# Side-chain swaps in a minibinder against a bacterial DUF3870 protein

The target was a DUF3870 domain-containing protein from Bacteria.

Target sequence: MEYGKDTIFITGVAKPAKDDPIASIYDVFFISLIVDKNTDRIVNISCNTASNMTGDFIRSLLIDRNMAEDLGAMEGEIRSRFFGLVQKALIVSLKDAYNRYMMVKKNK

Starting minibinder: SNYRFEAPEGEDSFPGLATALKSAMFRVMKESGLSKKQKEALFEEIQDIINEALQKGLSDEELMDKHDESINRFLNQ

Modelled complex:
């Protein structure tokens, strides 16, 4: 594994509401991000979606975005281009990851 | 308990492996009798282990061993 020492691994989590259709599939939806702390860039991403095609598409929306500055733009891309059942969960998990990332930066 | 993580077939990337480890952790949390405090502690410990693997370039085997050790410690307390 060859990520530099300036990268960190962040997990953003969403628990679907019980009336959300995905609650029967996911107890917890989450997104995993590797972020470069010096540039704030999302270096890589994975989530616990079942489909490789869905995961690849989500990655295409978020890769190389600025984790500190582009949250609104990323949410806009998801809302306008990703119409899967996990859309809301993805947005919530991304916002949770943002909060965790900003906490890490603040404590350093 | 003698928990052992089984990596998904065909998983070659660090983010994919880390996601699989997190998924396994959540499954353990759902199926265990761990308290809310214990689940929060396990979440943070697994997060720290994955970050250690990222920072130090640990092999997949070393990462999976640390994951197994952590899960088993929480399950056997």
């Amino acid at each position: 594994m060859e990520y530099g020492k300036d990268t960190i691994f962040i997990t953003g989590v969403a628990k679907p509401a019980k009336d959300d259709p995905i609650a029967s599939i996911y107890d917890v939806f989450f997104i995993s991000l590797i972020v470069d702390k010096n540039t704030d860039r999302i270096v890589n991403i994975s989530c616990n979606t079942a489909s490789n095609m869905t995961g690849d598409f989500i990655r295409s929306l978020l890769i190389d975005r600025n984790m500190a500055e582009d949250l609104g733009a990323m949410e806009g891309e998801i809302r306008s281009r990703f119409f899967g059942l996990v859309q809301k969960a993805l947005i919530v998990s991304l916002k949770d990851a943002y909060n965790r990332y900003m906490m890490v930066k603040k404590n350093k | 308990s003698n928990y052992r993580f089984e990596a998904p077939e065909g998983e070659d990337s660090f983010p994919g492996l880390a996601t699989a480890l997190k998924s396994a952790m959540f499954r353990v949390m759902k199926e265990s009798g761990l308290s809310k405090k214990q689940k929060e502690a396990l979440f943070e410990e697994i997060q720290d282990i994955i970050n250690e693997a990222l920072q130090k370039g640990l092999s997949d085997e070393e990462l999976m061993d640390k994951h197994d050790e952590s899960i088993n410690r929480f399950l056997n307390q």

All structures and binding effects described here were computed, not measured.

## Q47L

Q47L, in the binder's second helix, was predicted to weaken binding severely. Gln47 had lain against the target's Phe9, hydrogen bonding to that residue's backbone and to Thr11. The leucine mutant could not be placed on the target with any confidence. Leucine is about the same size but has no amide, so it probably left polar groups on this strand without a partner. The starting design remained the running best.

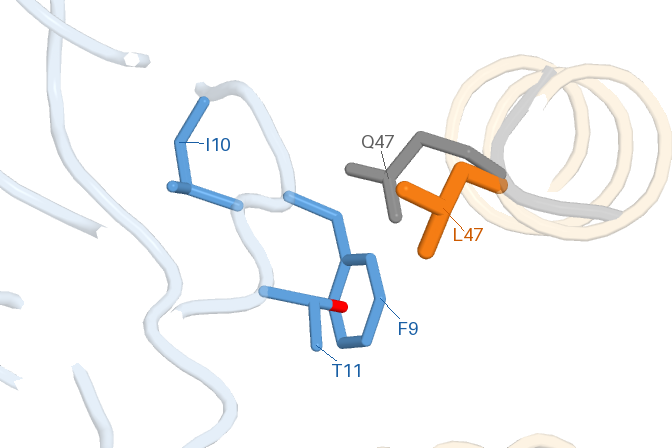
Q47L overlaid on the earlier design's pose, with the old side chain in gray, the new one in orange and the target's Phe9, Ile10 and Thr11 in blue. In every panel, a dashed line is a polar contact in that particular model; the text goes by what most predictions agree on, which may be fewer bonds.

## K22I

With K22I, in the first helix, the modelled interface improved greatly. Lys22 had touched the target's Thr11 and Phe30, whereas isoleucine sat against Phe9 and Phe30. A hydrocarbon side chain likely suits these aromatic rings better than one whose charged tip needs water. The gain came even though the binder's Gln47 lost its packing and backbone hydrogen bond with Phe9, and its Phe43 left the target's Arg100. This mutant became the running best.

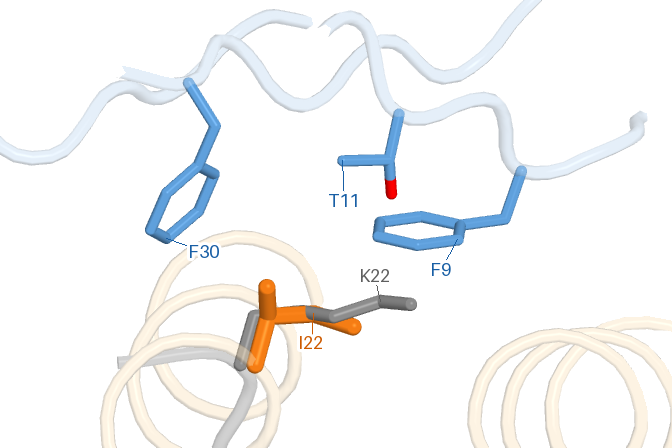
K22I with the target's Phe9, Thr11 and Phe30.

## T19V

T19V, a turn earlier in the same helix, gave a better predicted binder. Thr19 had touched the target's Phe30 and Cys47 and hydrogen bonded to Ser32 and Ser46. Valine, with a methyl in place of the hydroxyl, gave up those bonds and rested on Phe30 and Ser46. Elsewhere, the binder's Phe43 returned to Arg100 and its Gln47 packed against Phe9 again. The hydroxyl's bonds may not have repaid the cost of taking it out of water. Val19 was carried forward with Ile22.

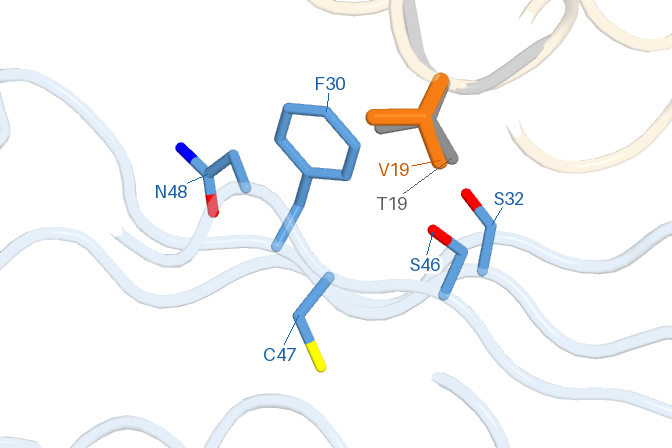
T19V with the target's Phe30, Ser32, Ser46, Cys47 and Asn48.

## K56E

The modelled interface deteriorated sharply with K56E, in the second helix. Neither lysine nor glutamate made a persistent contact with the target, and the only change was a new hydrogen bond from the binder's Gln47 to the backbone of the target's Thr11. The contacts did not explain the result. Reversing the charge could have affected the binder's own fold or longer-range electrostatics, but that is conjecture. Lys56 stayed.

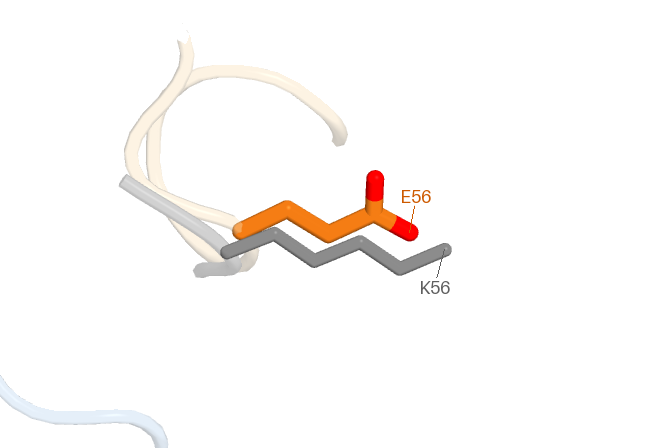
K56E, with no target residue near enough to be drawn.

## P15M

P15M, in the first helix, was predicted to strengthen binding. Proline had reached only the target's Tyr3 and Asn44. Methionine left Tyr3 and spread across the strands, touching Phe9, Ser32, Leu33, Ile34, Asn44, Ile45 and Ser46, while the binder's Val19 came off Ser46. A long, flexible, nonpolar side chain seemed to fill room that the proline ring had left empty. The running best now held Met15, Val19 and Ile22.

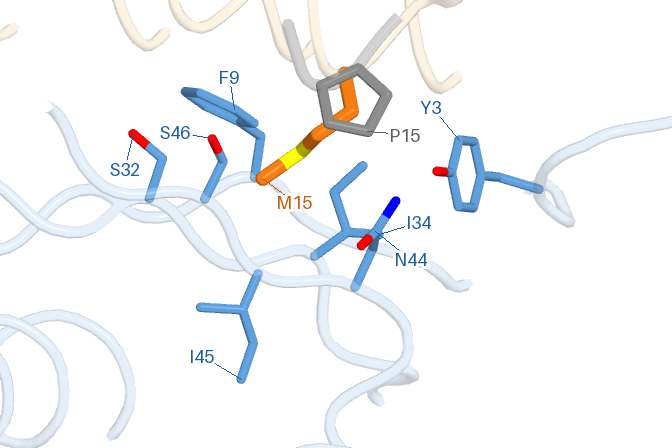
P15M with the target's Tyr3, Phe9, Ser32, Ile34, Asn44, Ile45 and Ser46.

## E61Q

E61Q, in the third helix, left predicted binding essentially unchanged. Neither side chain engaged the target in any lasting way. The swap removed a negative charge while preserving size and polarity, which apparently mattered little away from the interface. It was not kept.

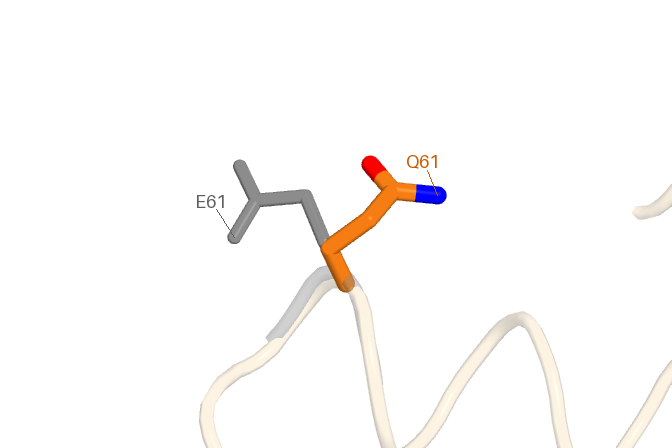
E61Q, where no target residue lies close enough to show.

## I22V

The I22V mutant was about as good a predicted binder as the running best. Valine is a carbon shorter than isoleucine but still reached the target's Phe9 and Phe30, and the binder's Leu54 picked up a contact with Ile34. Set beside the lysine originally here, this suggested that a branched, nonpolar side chain mattered more than its exact length. Ile22 was retained.

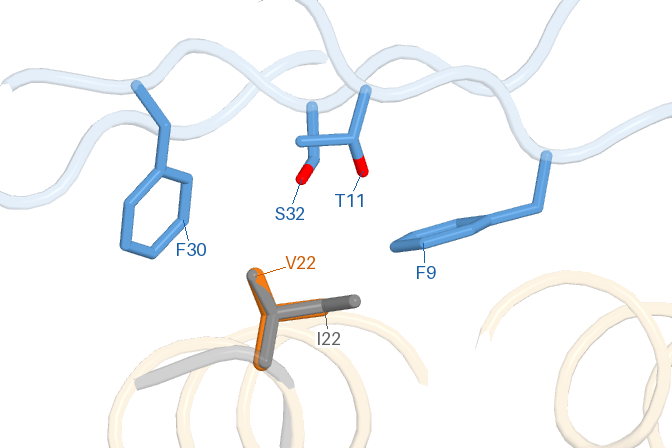
I22V with the target's Phe9, Thr11, Phe30 and Ser32.

## K30R

K30R, farther along the first helix, made no appreciable difference to the modelled interface. Lysine and arginine both lay against Asp27 in a target loop, and neither formed a salt bridge in this comparison. Both are long and positively charged, so they probably offered the aspartate much the same thing. The running best kept Lys30.

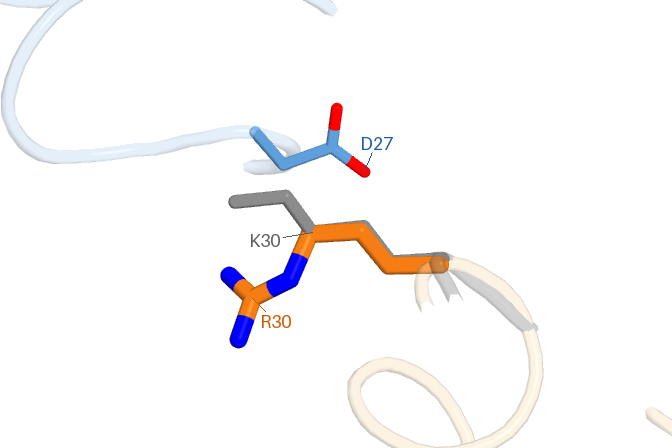
K30R with the target's Asp27.

## M15V

M15V was expected to be a weaker binder than the running best. Valine held on to the target's Ile34 and Asn44 but lost methionine's contacts with Phe9, Ser32, Leu33, Ile45 and Ser46. The binder's Val19 regained Ser46, evidently without making up the difference. Being nonpolar was apparently not enough here, and the side chain also needed reach. Met15 stayed.

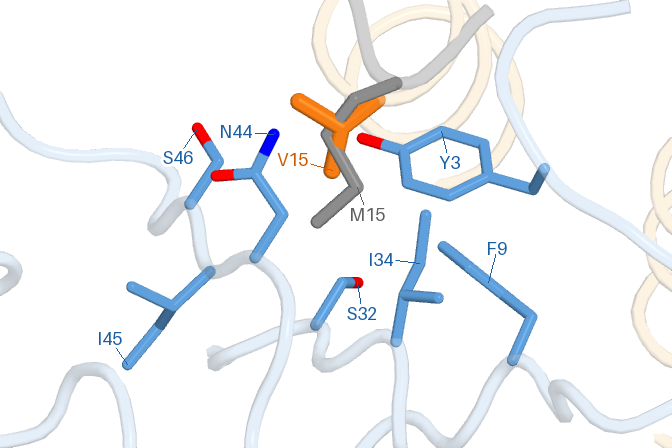
M15V with the target's Tyr3, Phe9, Ser32, Ile34, Asn44, Ile45 and Ser46.

## M15W

M15W produced a poorer predicted binder. Tryptophan touched everything methionine had and added the target's Tyr3, but its neighbors on the helix shifted their contacts. The binder's Phe14 lost Ile34, and its Val19 and Ser23 both lost Phe30, with Val19 touching Ser46 instead. The rigid double ring may have been too bulky to let the rest of the helix settle, so the broader footprint came at a price. The swap was dropped.

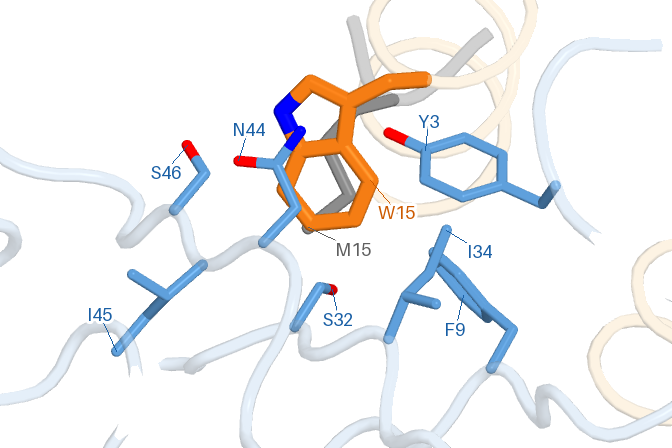
M15W with the target's Tyr3, Phe9, Ser32, Ile34, Asn44, Ile45 and Ser46.

## M15R

M15R was predicted to weaken binding drastically. Arginine touched the target's Asn44 and Ser46 and hydrogen bonded to the latter, which the binder's Val19 also contacted again. However, it abandoned the rest of methionine's site, including Phe9, Leu33, Ile34 and Ile45, and brought its positive charge close to the target's Arg59. Lost hydrophobic packing and charge repulsion probably outweighed the new bond. The running best was unchanged.

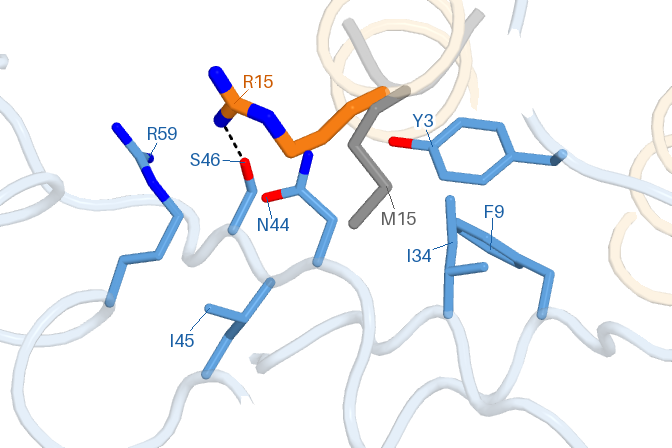
M15R with the target's Tyr3, Phe9, Ile34, Asn44, Ile45, Ser46 and Arg59.

## S23L

With S23L, in the first helix, the modelled interface held about level. Serine already touched the target's Phe30, and leucine did the same without finding another partner. Extra hydrocarbon tends to help when it fills a gap, and there may have been little to fill here. Ser23 remained.

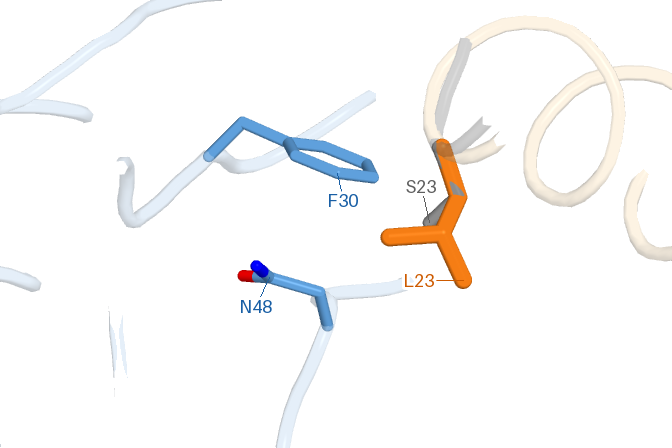
S23L with the target's Phe30 and Asn48.

## M15F

M15F was expected to bind about as well as the running best. Phenylalanine covered methionine's whole site and also reached the target's Tyr3. The binder's Val19 gained Ser46, while its Phe14 lost Ile34 and its Leu54 lost Phe9. Unlike tryptophan, the single ring let Val19 and Ser23 stay on Phe30, which may be why it was tolerated. With no clear gain, Met15 was kept.

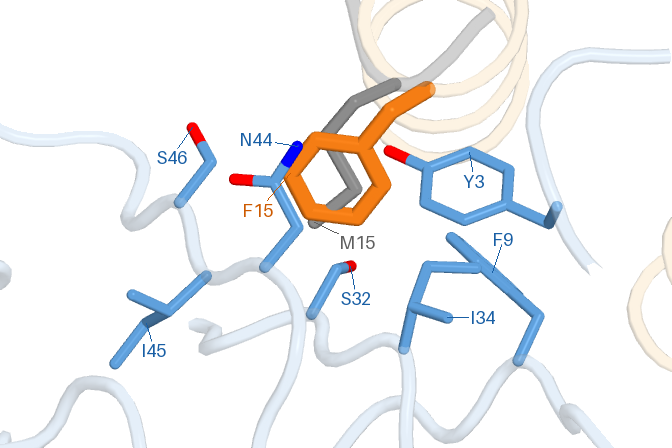
M15F with the target's Tyr3, Phe9, Ser32, Ile34, Asn44, Ile45 and Ser46.

## F26V

F26V, in the first helix, made for a much poorer predicted binder. Phe26 had nestled against the target's Val13, Val28 and Phe30, whereas valine only grazed Val28. The binder's Ser23 also came off Phe30, and its Gln47 exchanged its contacts with Phe9 for a hydrogen bond to the Thr11 backbone. At the other end, the binder's Asp12 gained packing and a hydrogen bond with the target's Tyr3. Valine was probably too short to fill this hydrophobic patch, and Phe26 stayed.

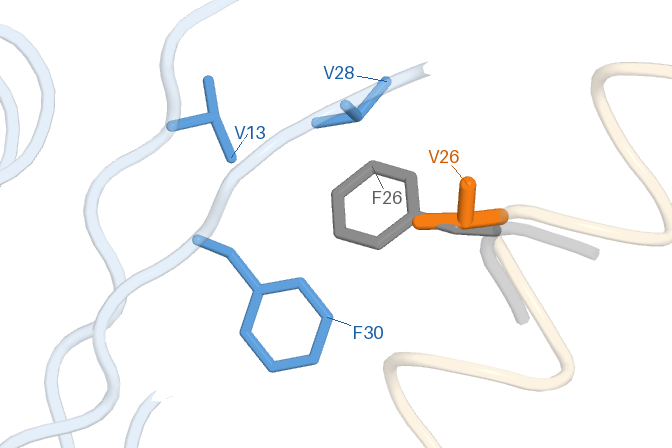
F26V with the target's Val13, Val28 and Phe30.

## F14V

The modelled interface deteriorated badly with F14V, near the start of the first helix. Phe14 had rested on the target's Tyr3 and Ile34, bridging a loop and a strand. No reliable binding pose emerged for the mutant, so valine's contacts could not be read. The large ring may have anchored this end of the helix in a way a short side chain could not. The swap was discarded.

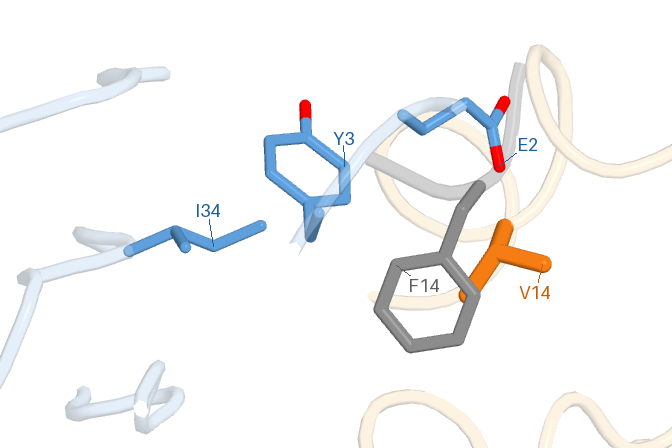
F14V overlaid on the earlier design's pose, with the target's Glu2, Tyr3 and Ile34.

## S70A

S70A, in the third helix, had no real effect on predicted binding. Neither serine nor alanine kept up any contact with the target. Alanine generally favors helices, but any such benefit did not show in the outcome, and Ser70 was left in place.

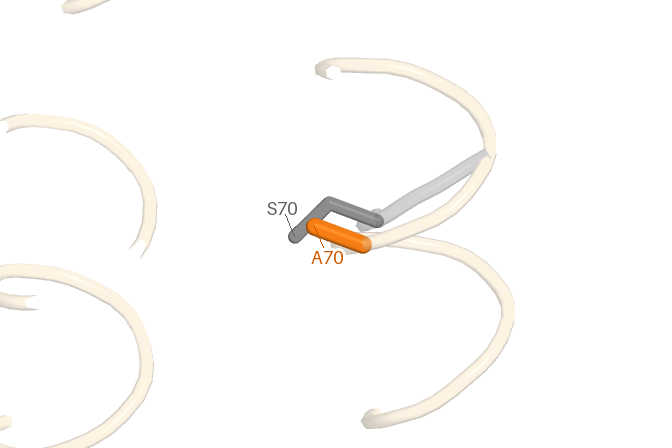
S70A, with no target residue within drawing range.

## S23R

The S23R mutant was on a par with the running best as a predicted binder. Arginine touched the target's Phe30, just as serine had, and formed no new polar bond. Small polar, hydrophobic and charged side chains had now fared alike here, suggesting a position open enough for a long side chain to turn toward solvent. The swap was not adopted.

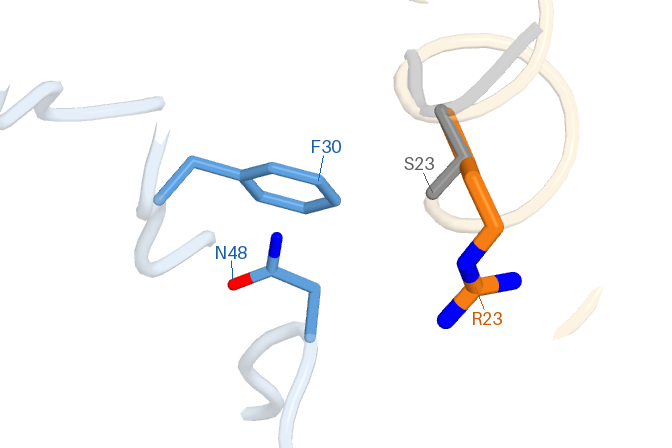
S23R with the target's Phe30 and Asn48.

## F26Y

F26Y was expected to be a far weaker binder. Tyrosine kept phenylalanine's contacts with the target's Val13, Val28 and Phe30. Elsewhere, the binder's Met15 lost Leu33 and its Gln47 lost the hydrogen bond to the Phe9 backbone, while its Asp12 packed and hydrogen bonded with Tyr3 and its Lys30 formed a salt bridge with Asp27. These mixed changes did not readily account for so large a drop. The added hydroxyl, which made no hydrogen bond to the target, may have fitted poorly in nonpolar surroundings. Phe26 was retained.

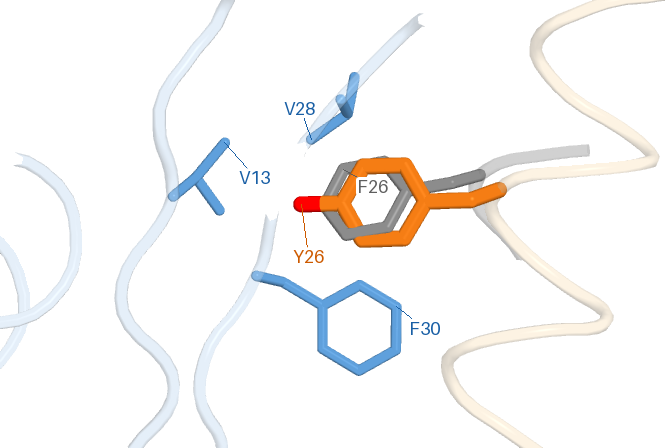
F26Y with the target's Val13, Val28 and Phe30.

## A18S

A18S, in the first helix, left the modelled interface much as it was. Alanine and serine both sat against the target's Phe9, and the hydroxyl added no hydrogen bond across the interface. Serine was presumably small enough to fit the same space. The running best kept Ala18.

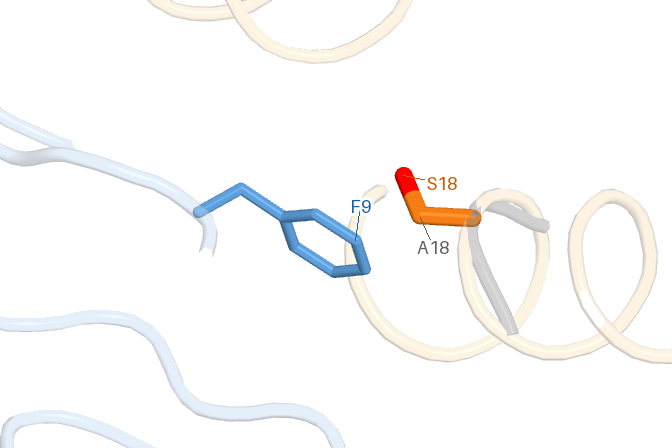
A18S with the target's Phe9.

## The resulting design

The best design overall carried P15M, T19V and K22I, all on one face of the first helix. It was a far better predicted binder than the starting design, and its interface was modelled with confidence.

Final sequence: SNYRFEAPEGEDSFMGLAVALISAMFRVMKESGLSKKQKEALFEEIQDIINEALQKGLSDEELMDKHDESINRFLNQ

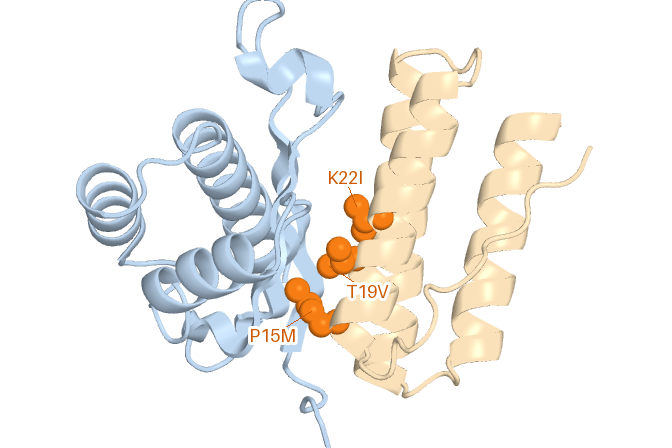
The whole final complex, with the target in pale blue, the binder in pale orange and the side chains that differ from the start as orange spheres.

## What this target wants from a binder

The predictions favored a largely nonpolar first helix laid across the target's strands, around its Phe9 and Phe30. Phenylalanine was preferred at binder positions 14, against Tyr3 and Ile34, and 26, against Val13, Val28 and Phe30. Between them, position 15 did best with methionine or phenylalanine, position 19 with valine, and position 22 with isoleucine or valine.

On the second helix, the predictions favored keeping Gln47, whose amide bonded to the target's Phe9 backbone and Thr11. The binder's Asn51 and Gln55 also bonded to that strand's backbone, and its Phe43, Ile50 and Leu54 supplied packing, though none of these was varied. Positions 18, 23, 30, 61 and 70 tolerated the swaps tried but gained nothing from them.

The predictions argued against shrinking either anchoring phenylalanine to valine, adding a hydroxyl at 26, or putting leucine at 47. They also disfavored lysine at 22 and, at 15, side chains that were too short, as bulky as tryptophan, or positively charged near the target's Arg59. Glutamate at 56 was best avoided too, although that position had no lasting contact with the target.